# Mutating a nanobody against a DUF4926 protein

The target is a DUF4926 domain-containing protein, and the sequence used here may represent just one domain of it.

Target sequence: MKMKNGDFMFDEYDVVKAKRKLSDKVLKNSIGTVVMIFPEFPNDYTVEFMKDENTLDILDIKGEDIEKININL

Its binding site combines strand residues, including Tyr13, Val15, Lys17, Ile31, Thr33, Glu48, Met50 and Glu67, with loop residues such as Asp52, Glu53, Ile69, Ile71, Asn72 and Leu73. The binder is a nanobody, a single antibody domain whose framework carries the loops CDR1, CDR2 and CDR3.

Starting nanobody: QVQLQESGGGLVQAGGSLRLSCAASGNTGRILVSGWYRQAPGKEREFVASIISPLAIQYADSVKGRFTISRDNAKNTVYLQMNSLKPEDTAVYYCAVLRLISGEDLEFKTYWGQGTQVTVSS

Structure prediction before any mutation:
């Protein structure tokens, strides 16, 4: 896989899952939404993790910690 | 199984306001995305607005600044406040939700309401 500076693994509002436990509240397979991306730091993401439509936690994490879920509404 | 019921549609003069409601019942836990679509006669259904969380809300360009989506999780209800209505907003408005049905397999299902008519007269 080839990555350039400024290449994002995820875009804002992508729905993702945690690939591992990321905090006391966010366990493996927790579902979240990317709410911030950083142009100068393309491997860093702010993700809002949800449980039953409520915010579980908002974390700053690396792209390798999450996996995109394809959804269609 | 989730059932969605829209309400709040009707006839309104251009420049007026309406508030649509979409009440969810049944197995309403684990709804991830709620949204509104609309379909005018003879046209394709088009996206209007969606909400994943208060930090993750999207609007179609044609409604930005005029429409506001919100969600009351305690009531399992999503709202669409429509201000400054125009004749081109005339359509049947459909509520939709995306529900997680299996966390282990990451299976999702989309549920649709039956729609509510909005008619904006000039």
């Amino acid at each position: 896989m080839k990555m350039k500076n400024g290449d994002f693994m995820f875009d804002e509002y992508d729905v993702v899952k945690a690939k591992r436990k990321l905090s006391d509240k966010v366990l493996k397979n927790s579902i979240g939404t990317v709410v911030m991306i950083f142009p100068e730091f393309p491997n860093d993401y702010t993700v809002e993790f949800m449980k039953d439509e409520n915010t579980l936690d908002i974390l700053d994490i690396k792209g390798e910690d999450i996996e995109k879920i394809n959804i269609n509404l | 199984q989730v059932q969605l019921q829209e309400s709040g549609g009707g006839l309104v003069q251009a420049g007026g306001s309406l508030r649509l409601s979409c009440a969810a019942s049944g197995n309403t836990g684990r709804i991830l995305v709620s949204g509104w679509y609309r379909q005018a006669p003879g046209k394709e259904r088009e996206f209007v607005a969606s909400i994943i969380s208060p930090l993750a809300i999207q609007y179609a360009d044609s409604v930005k600044g005029r429409f506001t989506i919100s969600r009351d999780n305690a009531k399992n209800t999503v709202y669409l406040q429509m201000n400054s209505l125009k004749p081109e907003d005339t359509a049947v408005y459909y509520c939709a939700v995306l529900r997680l049905i299996s966390g282990e397999d990451l299976e999702f299902k989309t549920y649709w309401g039956q729609g509510t008519q909005v008619t904006v007269s000039s």

Residues are numbered sequentially along each chain, without an antibody numbering scheme. All structures here are models, and the effects on binding are estimates that no experiment has tested. Each variant is built from and compared with the baseline, the best design so far.

## Glycine 103 to valine

Gly103, in the binder's CDR3, makes no lasting contact with the target. Does giving it a side chain help?

Computed binding is about level, and the baseline stays. Val103 reaches target Asn29 and Ile31, and binder Ala56 gains contact with target Thr33, but the extra packing brings no clear benefit.

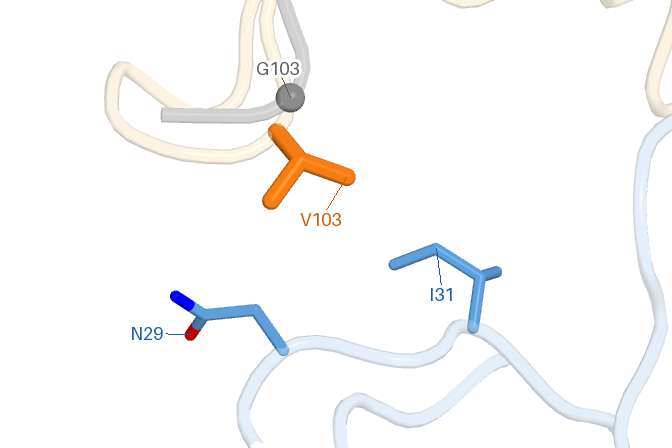
Glycine 103 to valine near target Asn29 and Ile31, with the old residue in gray, the new in orange and the target's residues in blue. Throughout, dashed lines are the polar contacts of just the one model drawn; the description keeps to bonds found in a majority of the models.

## Threonine 28 to isoleucine, leucine 32 to methionine, leucine 55 to tyrosine, alanine 56 to methionine

In CDR1, Thr28 grazes target Glu53, while Leu32 rests against target Val15 and Ile31. In CDR2, Leu55 skims target Tyr13, Val35, Glu48 and Ile58, and Ala56 meets Tyr13. How does the site take these replacements?

The calculation disfavors them, and they are dropped. The variant cannot be placed reliably on the target. Larger side chains might crowd CDR2, but no single mutation can be blamed.

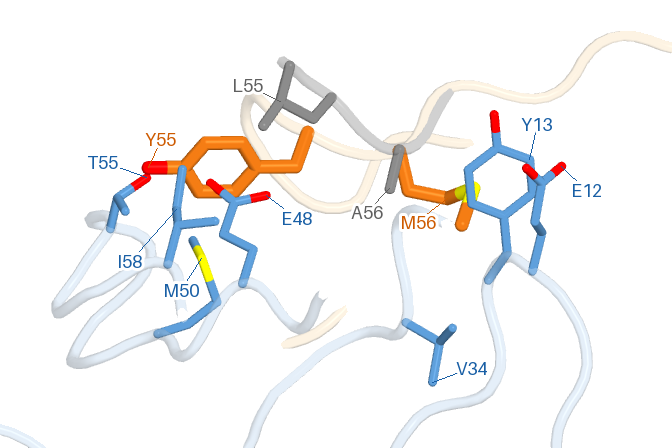
Leucine 55 to tyrosine and alanine 56 to methionine, overlaid on the baseline pose, with target residues including Tyr13, Glu48, Met50 and Ile58.

## Leucine 32 to isoleucine, leucine 98 to tyrosine

Binder Leu32 lies against target Val15 and Ile31, and Leu98 in CDR3 against target Ile71. Do different shapes matter at these nonpolar contacts?

Predicted affinity hardly moves, so the baseline is kept. The variant's pose is uncertain, which leaves no firm evidence that either new side chain fits.

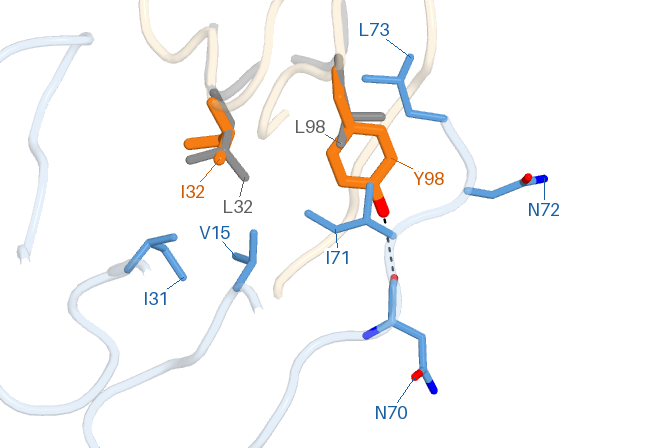
Leucine 32 to isoleucine and leucine 98 to tyrosine, with target residues including Val15, Ile31, Ile71 and Leu73.

## Threonine 28 to isoleucine, arginine 30 to asparagine, threonine 110 to asparagine

In CDR1, Thr28 and Arg30 only brush target Glu53 and Asp52, respectively. Thr110 in CDR3 hydrogen-bonds to the backbone of target Asn72. What happens when they change together?

Computed binding goes up, and this variant becomes the baseline. The backbone of Asn30 now hydrogen-bonds to Asp52, Asn110 keeps the bond to Asn72, and Ile28 has no steady partner. The new bond may help anchor CDR1, although the mutations' contributions cannot be separated.

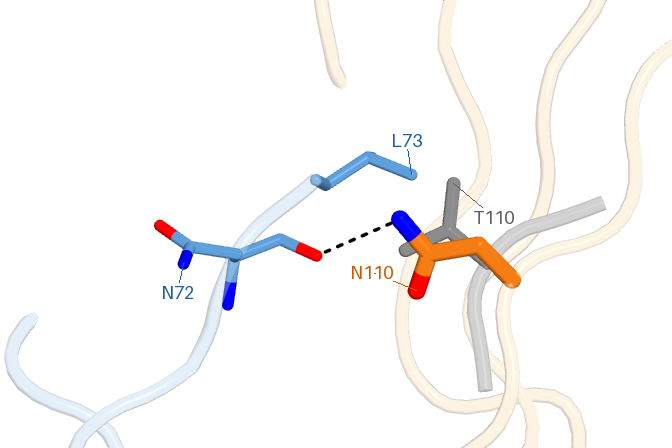
Threonine 110 to asparagine beside target Asn72 and Leu73.

## Valine 33 to threonine

Val33 in CDR1 sits against target Leu73. Can a polar side chain of the same shape do its job?

The mutation is expected to reduce affinity and is set aside. Thr33 still touches Leu73, but a hydroxyl has replaced a methyl group. Shielding that hydroxyl from water in nonpolar surroundings probably carries a cost.

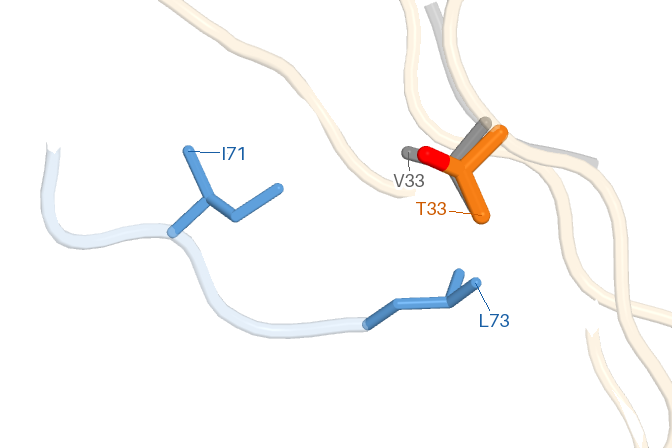
Valine 33 to threonine near target Ile71 and Leu73.

## Alanine 96 to leucine

Ala96, at the base of CDR3, is just within reach of target Leu73. Is a longer side chain useful here?

The calculation finds little difference, and alanine stays. Binder Leu96 and Leu98 now pack against Leu73, and Leu55 against target Val35, but framework Tyr37 loses its packing with Leu73. The gains and the loss may cancel.

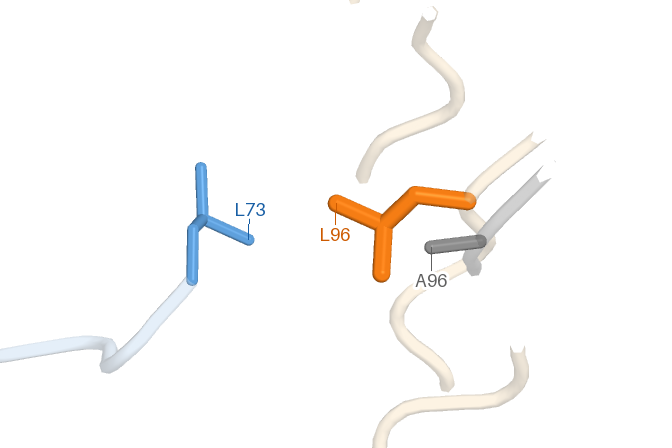
Alanine 96 to leucine next to target Leu73.

## Asparagine 30 to lysine, valine 33 to tryptophan

Binder Asn30 bonds through its backbone to target Asp52, and Val33 contacts target Leu73. What do a positive charge and a large ring bring?

Computed binding falls sharply, so neither is kept. No dependable pose emerges. Tryptophan may be too bulky for the space beside Leu73, though the lysine could also contribute.

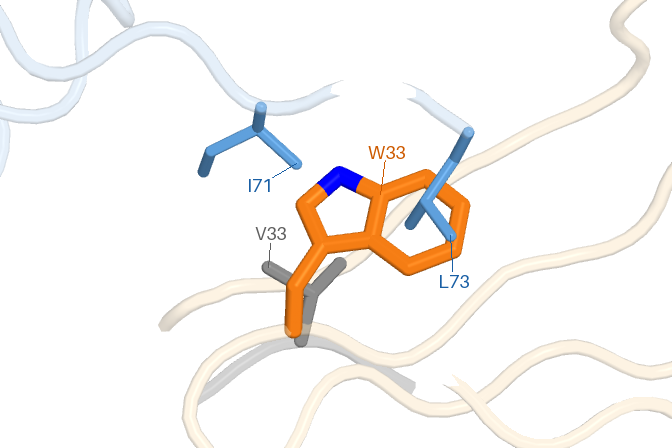
Valine 33 to tryptophan near target Ile71 and Leu73.

## Leucine 55 to proline

In this baseline, Leu55 of CDR2 leans on target Glu48. How does the loop respond to a more rigid residue?

The calculation strongly disfavors proline, and leucine remains. The model no longer settles on a clear binding arrangement. Proline restricts the backbone and lacks an amide hydrogen, so it may distort CDR2 as well as remove the leucine's contact.

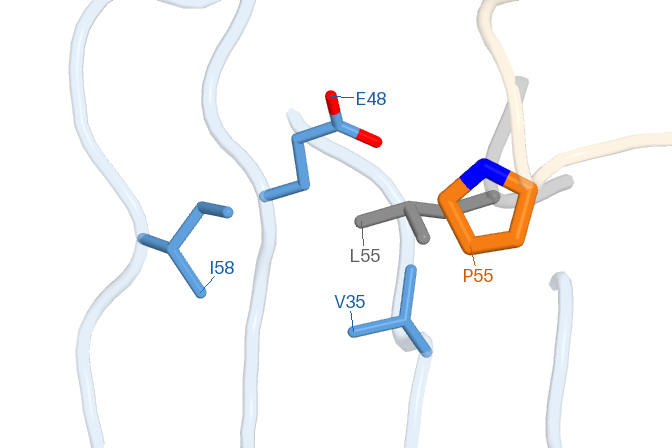
Leucine 55 to proline, overlaid on the baseline pose, with target Val35, Glu48 and Ile58.

## Valine 33 to leucine, leucine 106 to aspartate

Binder Val33 touches target Leu73, while Leu106 in CDR3 lies against target Lys17 and Ile69. What follows from lengthening the first and putting a charge on the second?

The pair is expected to enhance affinity and enters the baseline. Asp106 forms a salt bridge with Lys17 and keeps the Ile69 contact, while Leu33 only grazes target Ile71 and Leu73. Elsewhere, the binder's Gly103 backbone bonds to Lys17, Leu32 packs on target Val15, and Asn110 on Leu73.

Pairing with Lys17 plausibly outweighs repulsion from nearby target Glu67, but the aspartate is not tested alone.

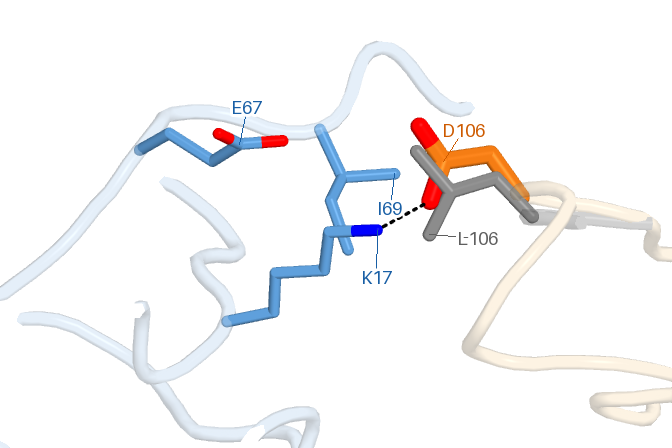
Leucine 106 to aspartate among target Lys17, Glu67 and Ile69.

## Asparagine 30 to isoleucine, leucine 32 to threonine

Binder Asn30 holds target Asp52 through its backbone, and Leu32 covers target Val15. Can the polar and nonpolar roles be exchanged?

Predicted affinity drops steeply, and the baseline stands. With the pose unresolved, the cause is open: threonine may cover Val15 poorly, or isoleucine may disturb the loop beside Asp52.

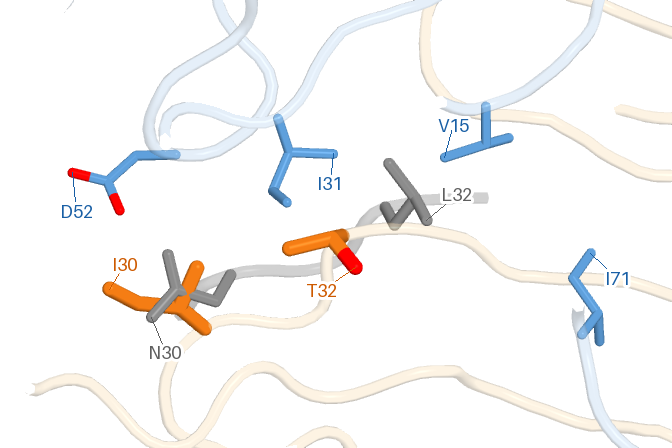
Asparagine 30 to isoleucine and leucine 32 to threonine, with target Val15, Ile31, Asp52 and Ile71.

## Valine 97 to leucine, glycine 103 to arginine, phenylalanine 108 to valine, asparagine 110 to arginine

Along CDR3, Val97 lightly touches target Leu73, and the Gly103 backbone bonds to target Lys17. Phe108 spans target Ile69 and Ile71, and Asn110 meets Leu73. How does this remodeled loop fare?

It is heavily disfavored by the calculation and is discarded. The complex is too uncertain to read. Losing the aromatic ring or placing arginine near Lys17 could each hurt, but neither effect is isolated.

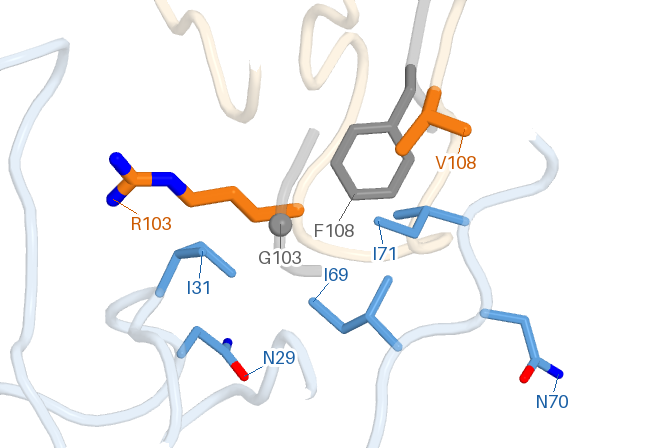
Glycine 103 to arginine and phenylalanine 108 to valine, with target residues including Asn29, Ile31, Ile69 and Ile71.

## Glycine 103 to valine, with Asp106 present

The backbone of binder Gly103 now bonds to target Lys17, which it did not do in the starting design. Does valine behave differently in this setting?

Computed binding is essentially unchanged, and glycine is retained. Val103 preserves the bond and adds packing against target Asn29 and Ile31, while binder Asp106 loses touch with target Ile69. The position appears to tolerate valine without profiting from it.

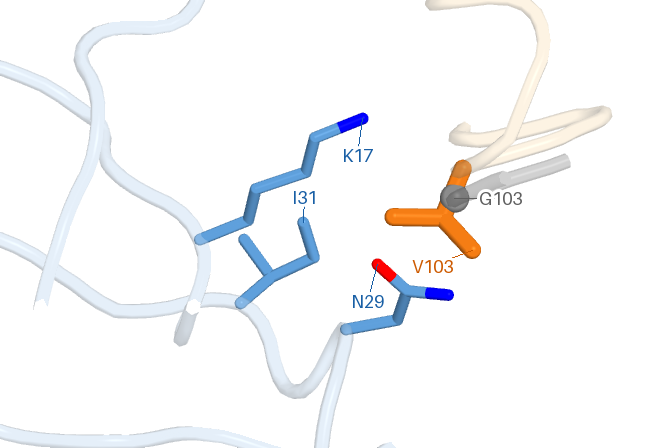
Glycine 103 to valine with target Lys17, Asn29 and Ile31.

## Glutamine 58 to asparagine, isoleucine 101 to leucine

Gln58 in CDR2 lies against target Tyr13, whereas Ile101 in CDR3 has no consistent target contact. How much do such conservative mutations matter?

They are expected to reduce affinity greatly and are not adopted. The model offers no trustworthy pose. The shorter asparagine might fall short of Tyr13, or leucine might alter the shape of CDR3.

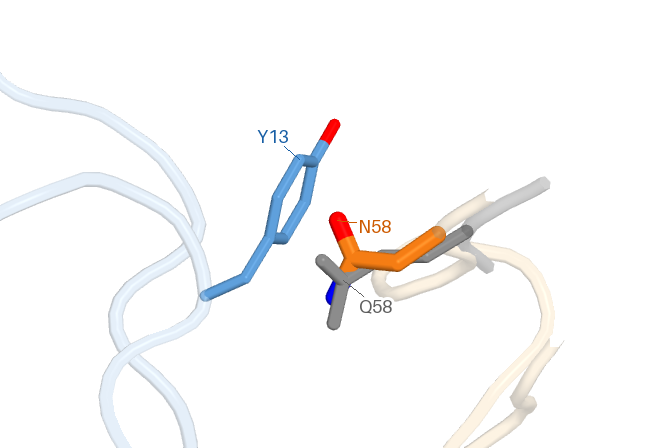
Glutamine 58 to asparagine beside target Tyr13.

## Glycine 29 to serine, asparagine 30 to serine, leucine 100 to valine, lysine 109 to serine

In CDR1, Gly29 skims target Asp52 and the Asn30 backbone bonds to it. In CDR3, Leu100 contacts target Ile31, and Lys109 has no regular partner. What does a set of small side chains do?

The calculation favors this variant, making it the baseline. Ser30 keeps the backbone bond and adds a side-chain hydrogen bond to Asp52. Val100 still meets Ile31, Ser29 stays marginal, and Ser109 makes no steady contact. Packing lapses between binder Ala56 and target Thr33, and between binder Asp106 and target Ile69.

A hydroxyl suits a carboxylate partner, so Ser30 is a likely contributor, though the credit belongs to the whole set.

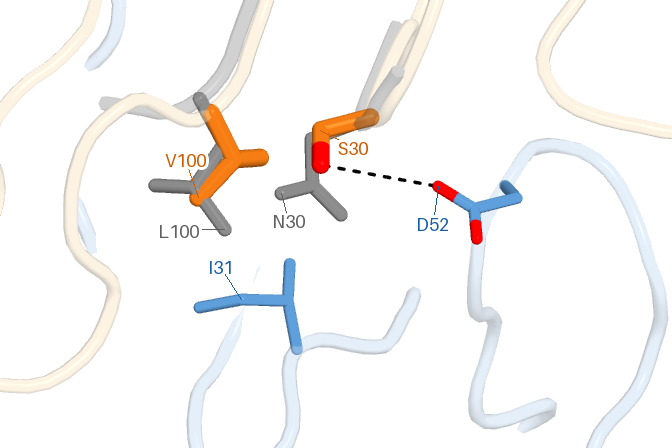
Asparagine 30 to serine and leucine 100 to valine, with target Asp52 and Ile31.

## Isoleucine 31 to tyrosine

The binder's own Ile31, in CDR1, packs against target Glu53. Would an aromatic ring with a hydroxyl suit this spot?

Computed binding goes down by a wide margin, and isoleucine stays. The variant's placement is unreliable. The ring may not fit where CDR1 approaches the target's acidic loop.

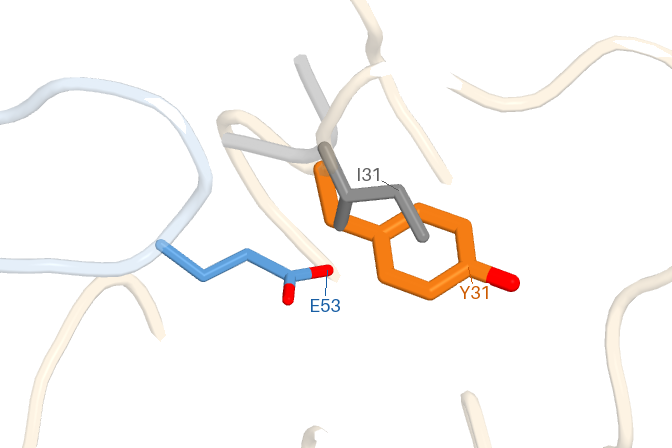
Isoleucine 31 to tyrosine next to target Glu53.

## Valine 100 to alanine

Binder Val100 has taken over leucine's contact with target Ile31. What happens if it shrinks further?

A large loss of affinity is predicted, so valine is kept. Ala100 no longer holds contact with target Ile31, and binder Leu32 loses its packing there too. The backbone bonds from binder Gly103 and Glu104 to target Lys17 also disappear. This suggests that a sufficiently large side chain at position 100 braces the surrounding interface.

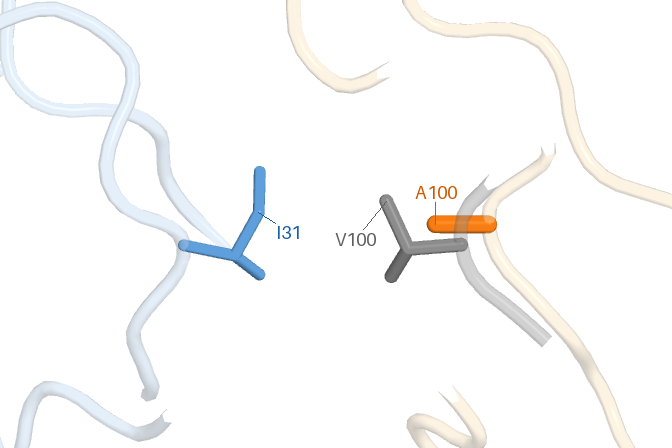
Valine 100 to alanine near target Ile31.

## Arginine 99 to lysine

Arg99 in CDR3 has no persistent contact with the target. Can exchanging one positive residue for another make a difference?

Computed binding rises, and lysine joins the baseline. Lys99 also stays clear of the target, yet the binder's Ile31 backbone and framework Arg71 both gain hydrogen bonds to the backbone of target Glu53. The effect seems indirect, and the contacts do not reveal how it arises.

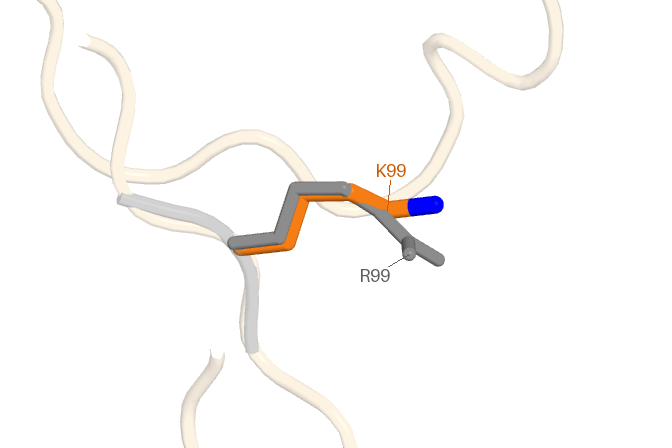
Arginine 99 to lysine, with no target residue close enough to draw.

## Serine 30 to arginine, serine 53 to proline, alanine 56 to phenylalanine, glutamate 104 to tyrosine

Binder Ser30 bonds to target Asp52. Ser53 bonds to target Glu48 and touches Met50, Ala56 meets target Tyr13, and the Glu104 backbone bonds to target Lys17. How does the interface handle changes in every CDR?

The combination is strongly disfavored by the calculation, leaving the baseline in place. No convincing pose is found. Removing the serine hydroxyls beside acidic partners is one possible cause, along with added bulk and proline's rigidity.

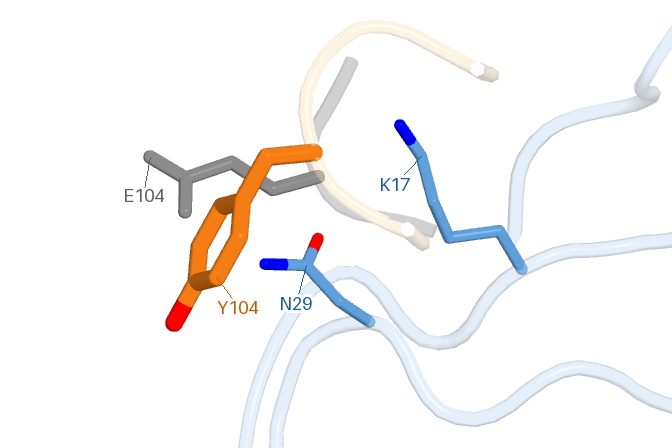
Glutamate 104 to tyrosine near target Lys17 and Asn29.

## Leucine 55 to proline, with Ser30 and Lys99 present

Binder Leu55 now makes only glancing contact with target Tyr13, Val35, Glu48 and Ile58. Does that change how proline is received?

Computed binding again plunges, the pose is again uncertain, and leucine stays. Since there is little packing to lose, a disturbed CDR2 backbone becomes the likelier explanation.

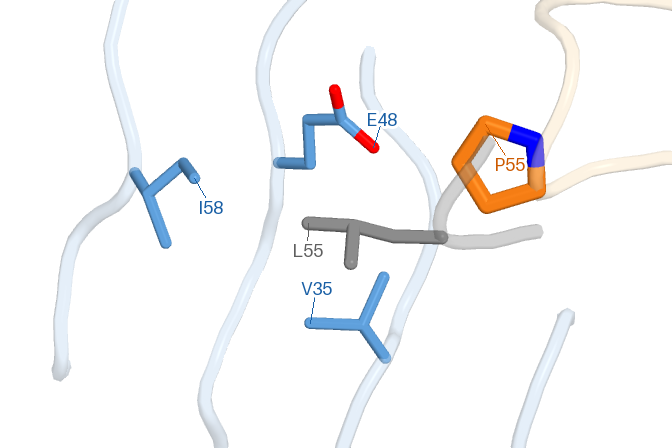
Leucine 55 to proline with target Val35, Glu48 and Ile58.

## The resulting nanobody

The best design is the baseline established by arginine 99 to lysine. It carries Ile28, Ser29, Ser30, Leu33, Lys99, Val100, Asp106, Ser109 and Asn110. The calculation favors it far above the starting nanobody, and its interface is modeled with confidence.

Final sequence: QVQLQESGGGLVQAGGSLRLSCAASGNISSILLSGWYRQAPGKEREFVASIISPLAIQYADSVKGRFTISRDNAKNTVYLQMNSLKPEDTAVYYCAVLKVISGEDDEFSNYWGQGTQVTVSS

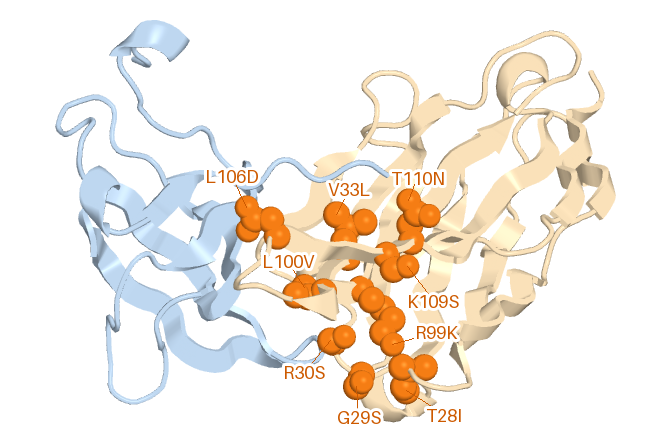
The whole final complex, with the target in pale blue, the binder in pale orange and the side chains that differ from the start as orange spheres.

## What this target wants from a binder

The predictions favor nonpolar cover for the target's hydrophobic residues. Binder Leu32 and Val100 meet target Ile31, with Leu32 also reaching Val15 and Met50. Binder Leu98 and Phe108 cover target Ile71, while Tyr37, Ala96, Asn110 and Trp112 surround target Leu73. In CDR2, Ile52 lies on target Thr33 and Met50, and Ala56 and Gln58 on target Tyr13. Position 100 appears to need more than alanine, and position 33 does best with a medium-sized aliphatic side chain.

At the charged residues, the models favor matched polar partners. Binder Ser30 and Ser53 offer small hydrogen-bonding groups near target Asp52 and Glu48. Binder Ile31, Arg71 and Asn73 engage target Glu53, with Arg71 forming a salt bridge. Target Lys17 pairs with an acidic side chain at binder position 106 and the backbone at 103 and 104.

The calculations argue against proline at binder position 55, tyrosine at 31, threonine at 33 and alanine at 100. Tryptophan at 33 and shorter side chains at 32, 58 and 108 are also suspect, though each appears only alongside other mutations. Extra packing from position 96 or 103 brings no clear predicted gain, so preserving the existing fit looks more useful than simply adding contact.